The target is a DsbA family protein from an unclassified Vibrio.

Target sequence: MNKNIDYYFTTASPLANLASLADDFLRSRSDKSLIYKPISITQMIENSIEPAIECRLHSIADHCLPDKIVIALQETRNNVGEFVIKVWSALWLYDKDLNDINELKDILRSMGLDAELVLRYANSKDVQSIYKSNTTEAITRNSLGLTMTDQRIFVR

Starting minibinder: SSSGESAEERQERVRREGRKTRRELRKVQPEDSPKMQAAEAELEVAMAELEALAALDGEDLDALLEQ

Predicted starting complex, target first:
Amino acid sequence: MNKNIDYYFTTASPLANLASLADDFLRSRSDKSLIYKPISITQMIENSIEPAIECRLHSIADHCLPDKIVIALQETRNNVGEFVIKVWSALWLYDKDLNDINELKDILRSMGLDAELVLRYANSKDVQSIYKSNTTEAITRNSLGLTMTDQRIFVR
Amino acid sequence: SSSGESAEERQERVRREGRKTRRELRKVQPEDSPKMQAAEAELEVAMAELEALAALDGEDLDALLEQ
Repeated sequence: MNKNIDYYFTTASPLANLASLADDFLRSRSDKSLIYKPISITQMIENSIEPAIECRLHSIADHCLPDKIVIALQETRNNVGEFVIKVWSALWLYDKDLNDINELKDILRSMGLDAELVLRYANSKDVQSIYKSNTTEAITRNSLGLTMTDQRIFVR
Repeated sequence: SSSGESAEERQERVRREGRKTRRELRKVQPEDSPKMQAAEAELEVAMAELEALAALDGEDLDALLEQ
């Protein structure tokens, strides 16, 4: 049984803006797509992951709410890639405080979305459960980044 | 469906987007800051991974997804 490619990441990652290239390459060449699976930086570090992965994570702050919004958008089949790029730009290019909910609402509204509805779902128990599941999966698979099978392409 | 980019065209697009990303970061981040150093390191990893994905032809991609 073929699987979509899992992308274990946080929206705080400086490489997050490039995930859409991977998604585009998959969609244009197969019936597969990227599954965005945000993970908790804190949980990854706490759980005895490979030193190379742990080292990469220590330079990245936790980014829980934007990560939960990714889950909410994906579960409702909205444009995840656009949100990820806009969050990356706000964080890395403009030094915006993405703990400020008004910044997140502005991004969601710029996408034509009902920001309050998306945020309500992002804060739900269902989304929190998916966030935890993604993180547990990433720890179990010892994976960060693109993972196409039980063997990772992008993390050694 | 119609044929898209060749492997070389996909790899060039990855390289172009990586150069654009680096250029954008350098406009607004101090070159010697820890934030910029972390971004450069992660971008280098991401570029290598994306170029590897871009290089796969359809048969190689299918084989990888079957694993």

All structures here are computed, and every change in binding is a prediction rather than a measurement.

What happens when the starting binder takes E17→L/L50→F? Predicted affinity falls. Originally, E17 on the first helix lies against the target's L21, and L50 on the second nestles among the target's L18, L21 and A22. The variant cannot be placed reliably, so its contacts are unknown. A rigid ring may be too much for the space around position 50, but either mutation could be responsible.

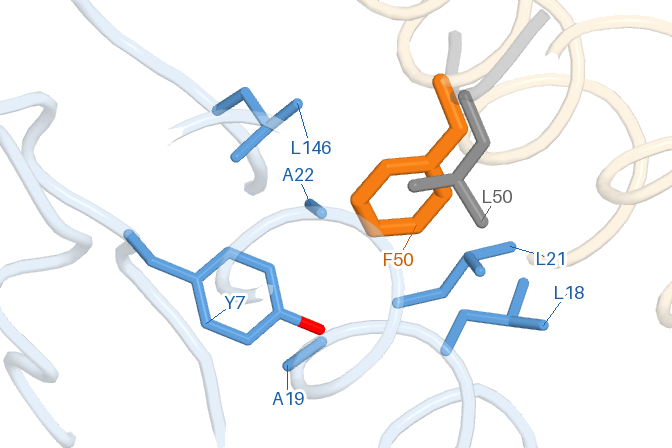
L50→F, with the old side chain in gray, the new one in orange, and target residues including L18, L21 and A22 in blue. In every panel, a dashed line is a polar contact in that particular model; the description keeps to bonds found in a majority of the models.

How does L25→E/A54→Y fare? The calculation disfavors it. In the starting design, the binder's L25 rests on the target's W88 and W92, and its A54 sits against the target's F25. The variant has no dependable pose. Putting a charge against tryptophans and a large ring in place of a methyl group could each be costly.

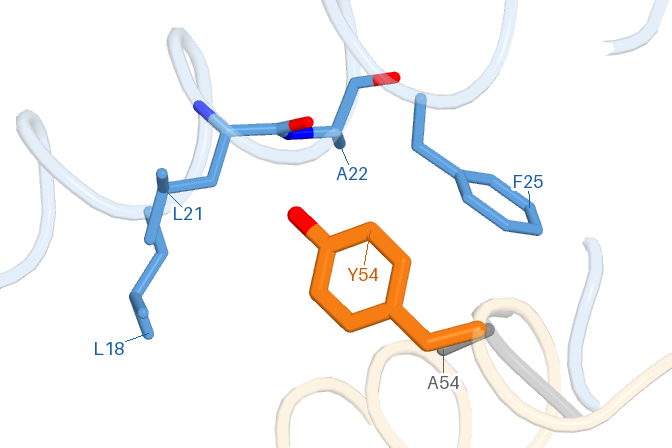
A54→Y with the target's L18, L21, A22 and F25.

What does R13→F do alone, on the first helix? It is predicted to be harmful. The arginine lies along the target's L21 and F25 and forms a salt bridge with its D24. Phenylalanine cannot make that bridge and is much less flexible, though without a trustworthy pose it is unclear which difference matters.

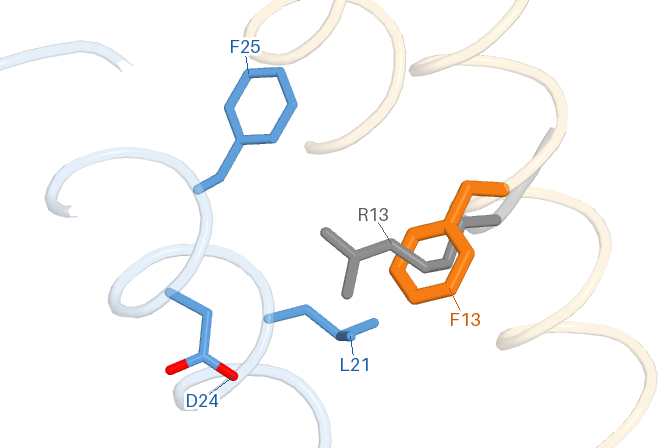
R13→F beside the target's L21, D24 and F25.

And if the two mutations R13→F/L50→A are made together? Predicted affinity again decreases, and the binding position is uncertain. Alanine would withdraw most of the side chain that meets the target's L18, L21 and A22. Since R13→F is already unfavorable alone, however, this says little about position 50.

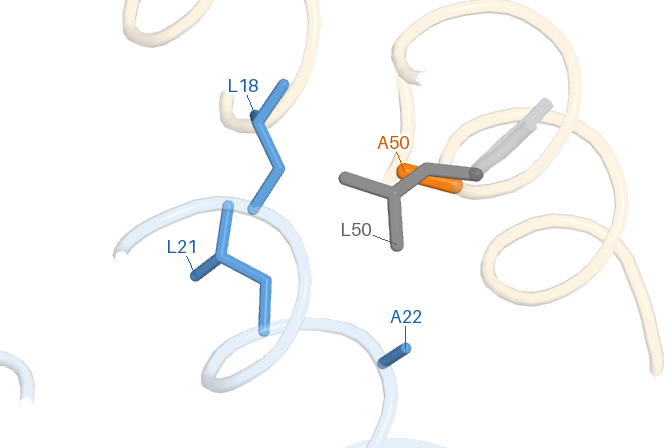
L50→A with the target's L18, L21 and A22.

What about A54→P/L56→I, where the second helix ends? This pair is disfavored, with no reliable pose, and the starting design remains the current lead. Before the change, the binder's A54 touches the target's F25, and the backbone of loop residue L56 hydrogen-bonds to the target's R29. Proline lacks a backbone NH and could distort the end of the helix, upsetting both contacts.

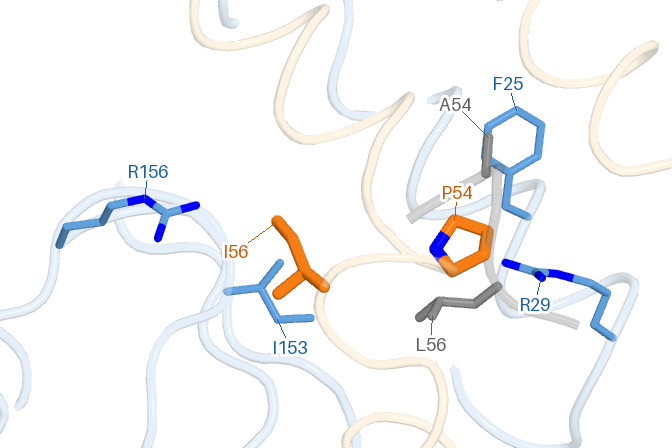
A54→P/L56→I laid onto the earlier design's pose, near the target's F25 and R29.

How does the binder respond to E24→Q/Q29→W? Predicted affinity rises, and this variant becomes the current lead. On the first helix, E24 only grazed the target's L93, whereas neutral Q24 settles against it. In the following loop, W29 keeps the glutamine's hydrogen bond to the backbone of the target's W92, and trades a hydrogen bond to the target's D95 for packing against both residues. The binder's K35 loses its bond to the backbone of the target's L91. More buried nonpolar surface plausibly outweighs these losses, though the credit cannot be divided between the mutations.

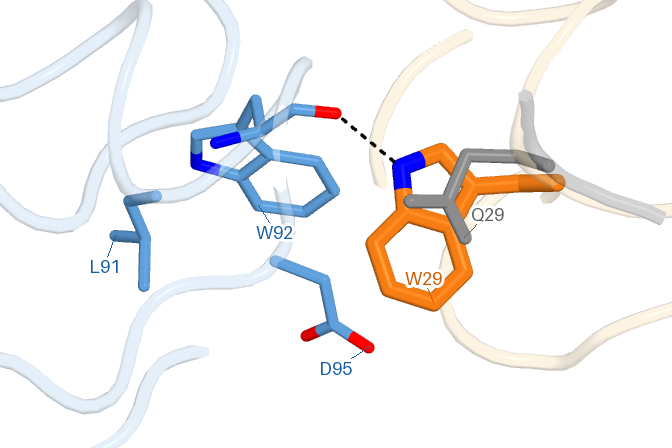
Q29→W beside the target's L91, W92 and D95.

Does R10→M/E66→V make a difference? Predicted affinity is essentially unchanged, so the current lead stays. The binder's M10 covers the target's F25 and R29 as the arginine did, without putting one positive charge beside another. Position 66, on the third helix, has no lasting contact either way. The binder's D62 gains a salt bridge to the target's K32, while its R13 leaves the target's F25, so gains and losses may cancel.

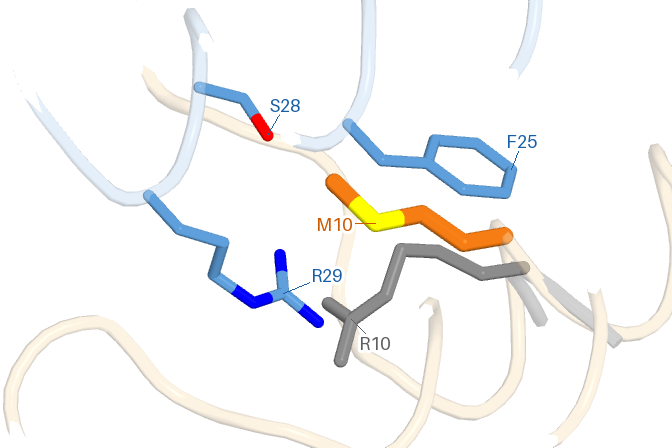
R10→M with the target's F25, S28 and R29.

What comes of R13→L/L43→I? The pair is predicted to be harmless, but offers no gain and is not kept. The binder's L13 still meets the target's L21 and F25, without the salt bridge to D24, and its I43 only brushes the target's L15, which the leucine packed against. The bridge therefore looks dispensable here, suggesting that the earlier trouble with phenylalanine had more to do with size or shape.

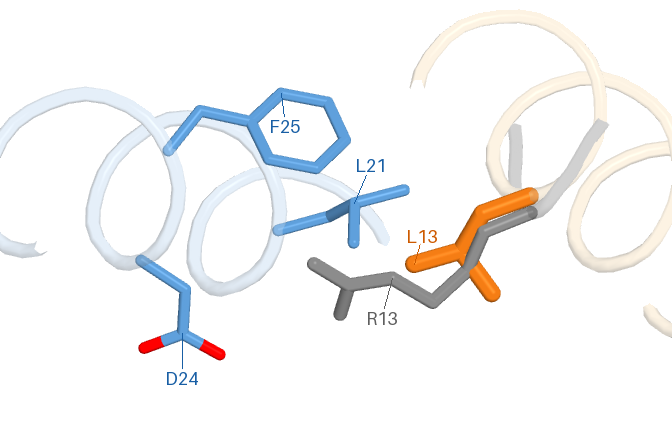
R13→L beside the target's L21, D24 and F25.

What is the effect of A52→E/L56→S, in the second helix and the loop after it? Predicted affinity increases, making this the current lead. The mutated sites do little to explain why: position 52 has no steady partner before or after, and S56 keeps the backbone hydrogen bond to the target's R29. Instead, the pose shifts. The binder's K20 and Q24 reach the target's W88, and K20 also meets its L93, while the binder's W29 loses the bond to the backbone of the target's W92. The benefit may come from this reseating.

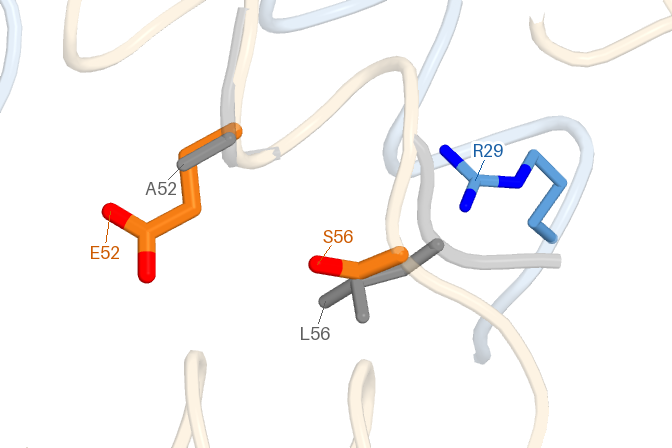
L56→S and A52→E, with the old binder laid onto the new pose and the target's R29 drawn.

How does L43→M/L50→V do on the second helix? It is disfavored by the calculation. The binder's M43 meets the target's L15 just as leucine did. At position 50, leucine reached the target's L18, L21, A22 and F154, whereas valine touches A22 and F25. The binder moves again, and its K20 and Q24 come away from the target's W88. These contacts do not tell us which mutation is costly.

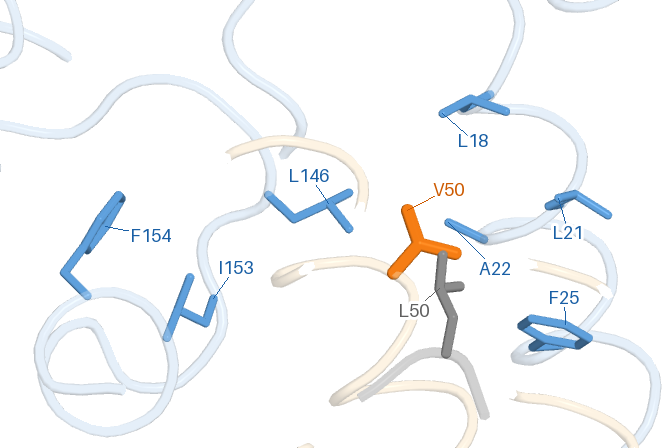
L50→V among target residues including L18, L21, A22, F25 and F154.

What follows from R10→Y/L65→F, at opposite ends of the binder? Predicted affinity falls sharply. Y10 stays on the target's F25 but leaves R29 for L21, hydrogen-bonding to its backbone. On the third helix, L65 lay against the target's L26 and K32, with a backbone hydrogen bond to K32, and F65 moves to the target's I5 and I153 instead. As the pose shifts, the binder's V14 and A54 both lose the target's F25. Accommodating the new rings may pull the helices off that central patch.

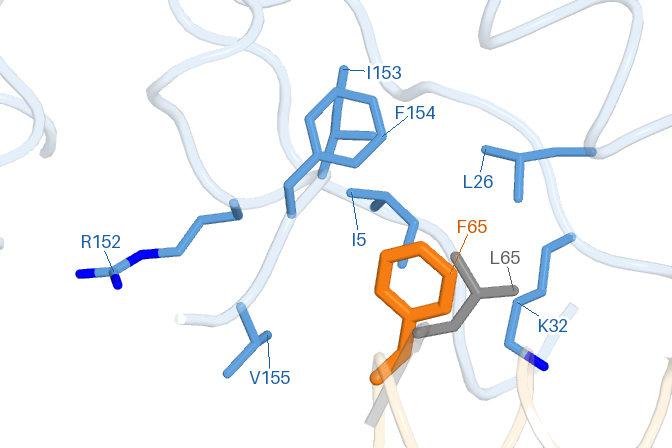
L65→F, with the old binder laid onto the new pose, near the target's I5, L26, K32 and I153.

Where does A54→V/E66→H leave the design? Predicted affinity decreases. The binder's V54 touches the target's F25 as alanine did, and H66 gives up a faint contact with the target's N2. Elsewhere, the binder's K20 loses the target's L93 and its L65 loses the target's L26. Valine's branching may fit poorly at this helix end, but the contacts offer no clear cause.

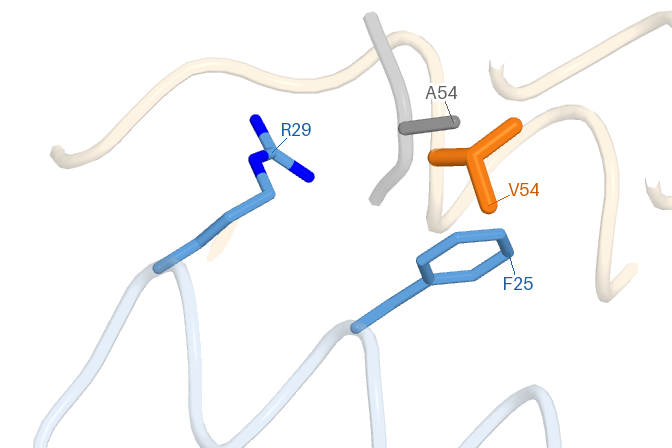
A54→V beside the target's F25 and R29.

What does L50→V do by itself? It is predicted to be helpful, and the variant becomes the current lead. Valine gives up the target's L21 and F154, keeps L18 and A22, and adds F25. The first helix adjusts too: the binder's R13, E17 and T21 gain contacts with the target's L21, N17 and P14 respectively, while its K20 and Q24 leave the target's W88. A shorter hydrophobic side chain may let the helices sit more snugly. This also points to L43→M as the liability in the earlier pair, at least alongside valine.

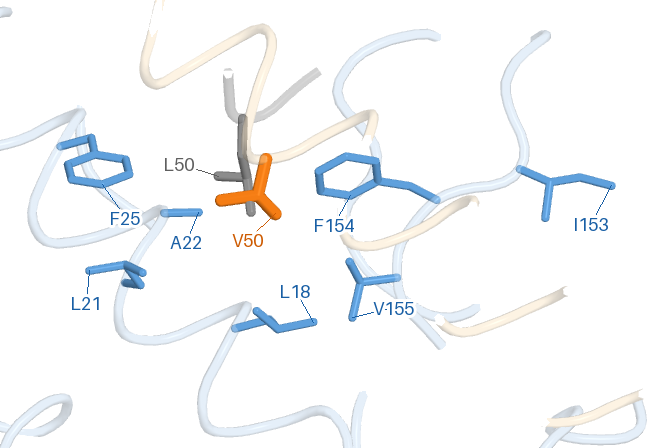
L50→V with target residues including L18, L21, A22 and F25.

How is G18→F received, midway along the first helix? Predicted affinity drops steeply, and no convincing pose emerges. The binder's glycine makes only glancing contact with the target's L18. That might look like a gap to fill, but the result suggests there is no room for a ring.

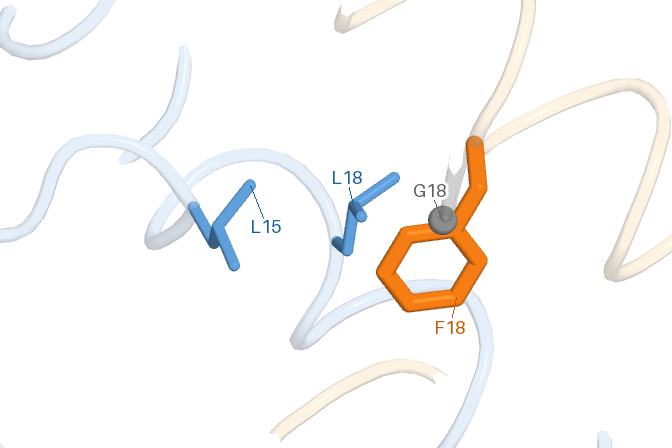
G18→F next to the target's L15 and L18.

What about G18→Y/L25→A? The calculation strongly disfavors it, again without a reliable pose. Tyrosine presumably crowds the target's L18 as phenylalanine would. The binder's L25 now rests on the target's P14 and I53, and alanine would likely weaken that packing, but its cost cannot be separated from the ring's.

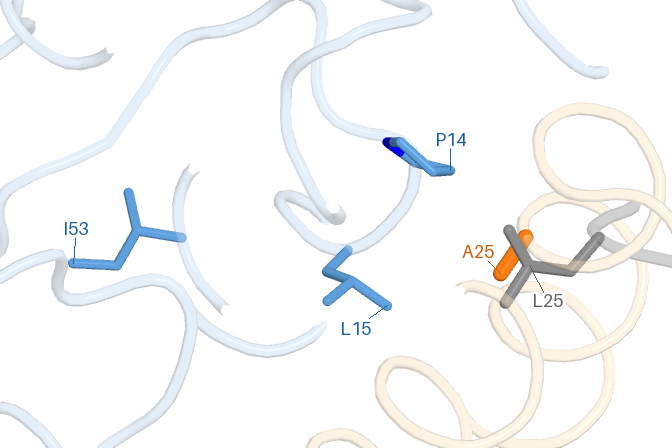
L25→A with the target's P14, L15 and I53.

How does R10→Q/A39→F turn out? It is predicted to be very harmful, although both sites look locally improved. The binder's Q10 stays on the target's F25 and replaces the like-charge encounter with R29 by a hydrogen bond. On the second helix, A39 scarcely reached the target's I53, while F39 presses on both P14 and I53. However, the binder's L25 and E42 lose I53, and its W29 loses the target's L57. The ring may be displacing useful neighbors, though neither mutation was tried alone.

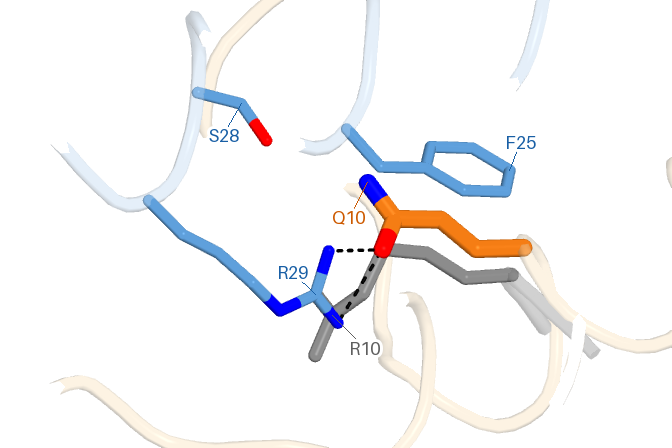
R10→Q beside the target's F25, S28 and R29.

What does E42→S/A54→L bring to the second helix? Predicted affinity falls. The binder's S42 still touches the target's A52 and I53, and its L54 stays on the target's F25 while adding a backbone hydrogen bond to R29. Meanwhile, the binder's R10 loses the target's R29 and its L53 loses the target's A22. The larger residue at 54 may lift the helix a little, though the shorter one at 42 could also contribute.

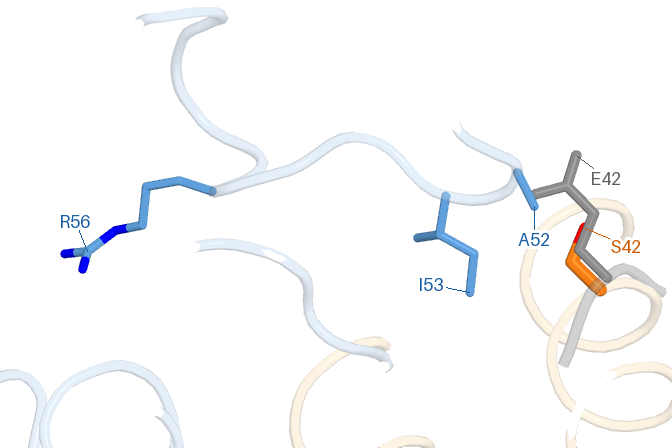
E42→S with the target's A52, I53 and R56.

The best design overall carries E24→Q/Q29→W/L50→V/A52→E/L56→S. Its modelled interface is confident, and its predicted affinity is far above that of the starting binder.

Final sequence: SSSGESAEERQERVRREGRKTRRQLRKVWPEDSPKMQAAEAELEVAMAEVEELAASDGEDLDALLEQ

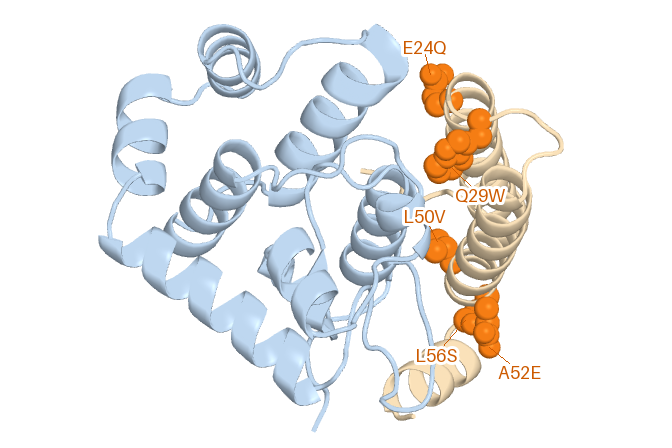
The final complex, with the target in pale blue, the binder in pale orange, and side chains that differ from the start as orange spheres.

For this target, the predictions favor a close, mostly hydrophobic fit over its L18, L21, A22 and F25. The binder supplies this with compact side chains at V14, V50 and A54, supported by L53 and the long stems of R10 and R13, where methionine and leucine, respectively, also appear tolerated. At one end, the binder's L25 and W29 provide larger nonpolar surfaces for the target's P14, I53 and L57, and its neutral Q24 lies on the target's W92 and L93. At the other, the binder's L65 covers the target's L26, K32 and M148.

Polar contacts surround this core in the final model. The binder's E17 and T21 hydrogen-bond to the target's N17, its S56 backbone bonds to the target's R29, and its R13 and E52 form salt bridges with the target's D24 and R152.

The main thing the predictions warn against is extra bulk where the helices lie close to the target. Phenylalanine is disfavored by itself at binder positions 13 and 18. Rings at 10, 39, 50 and 65, methionine at 43 and every replacement for A54 appear only in disfavored pairs, so the case against them is less direct. Keep G18 and A54 small, use valine at 50, and place a large aromatic at the edge of the interface, in the loop at position 29.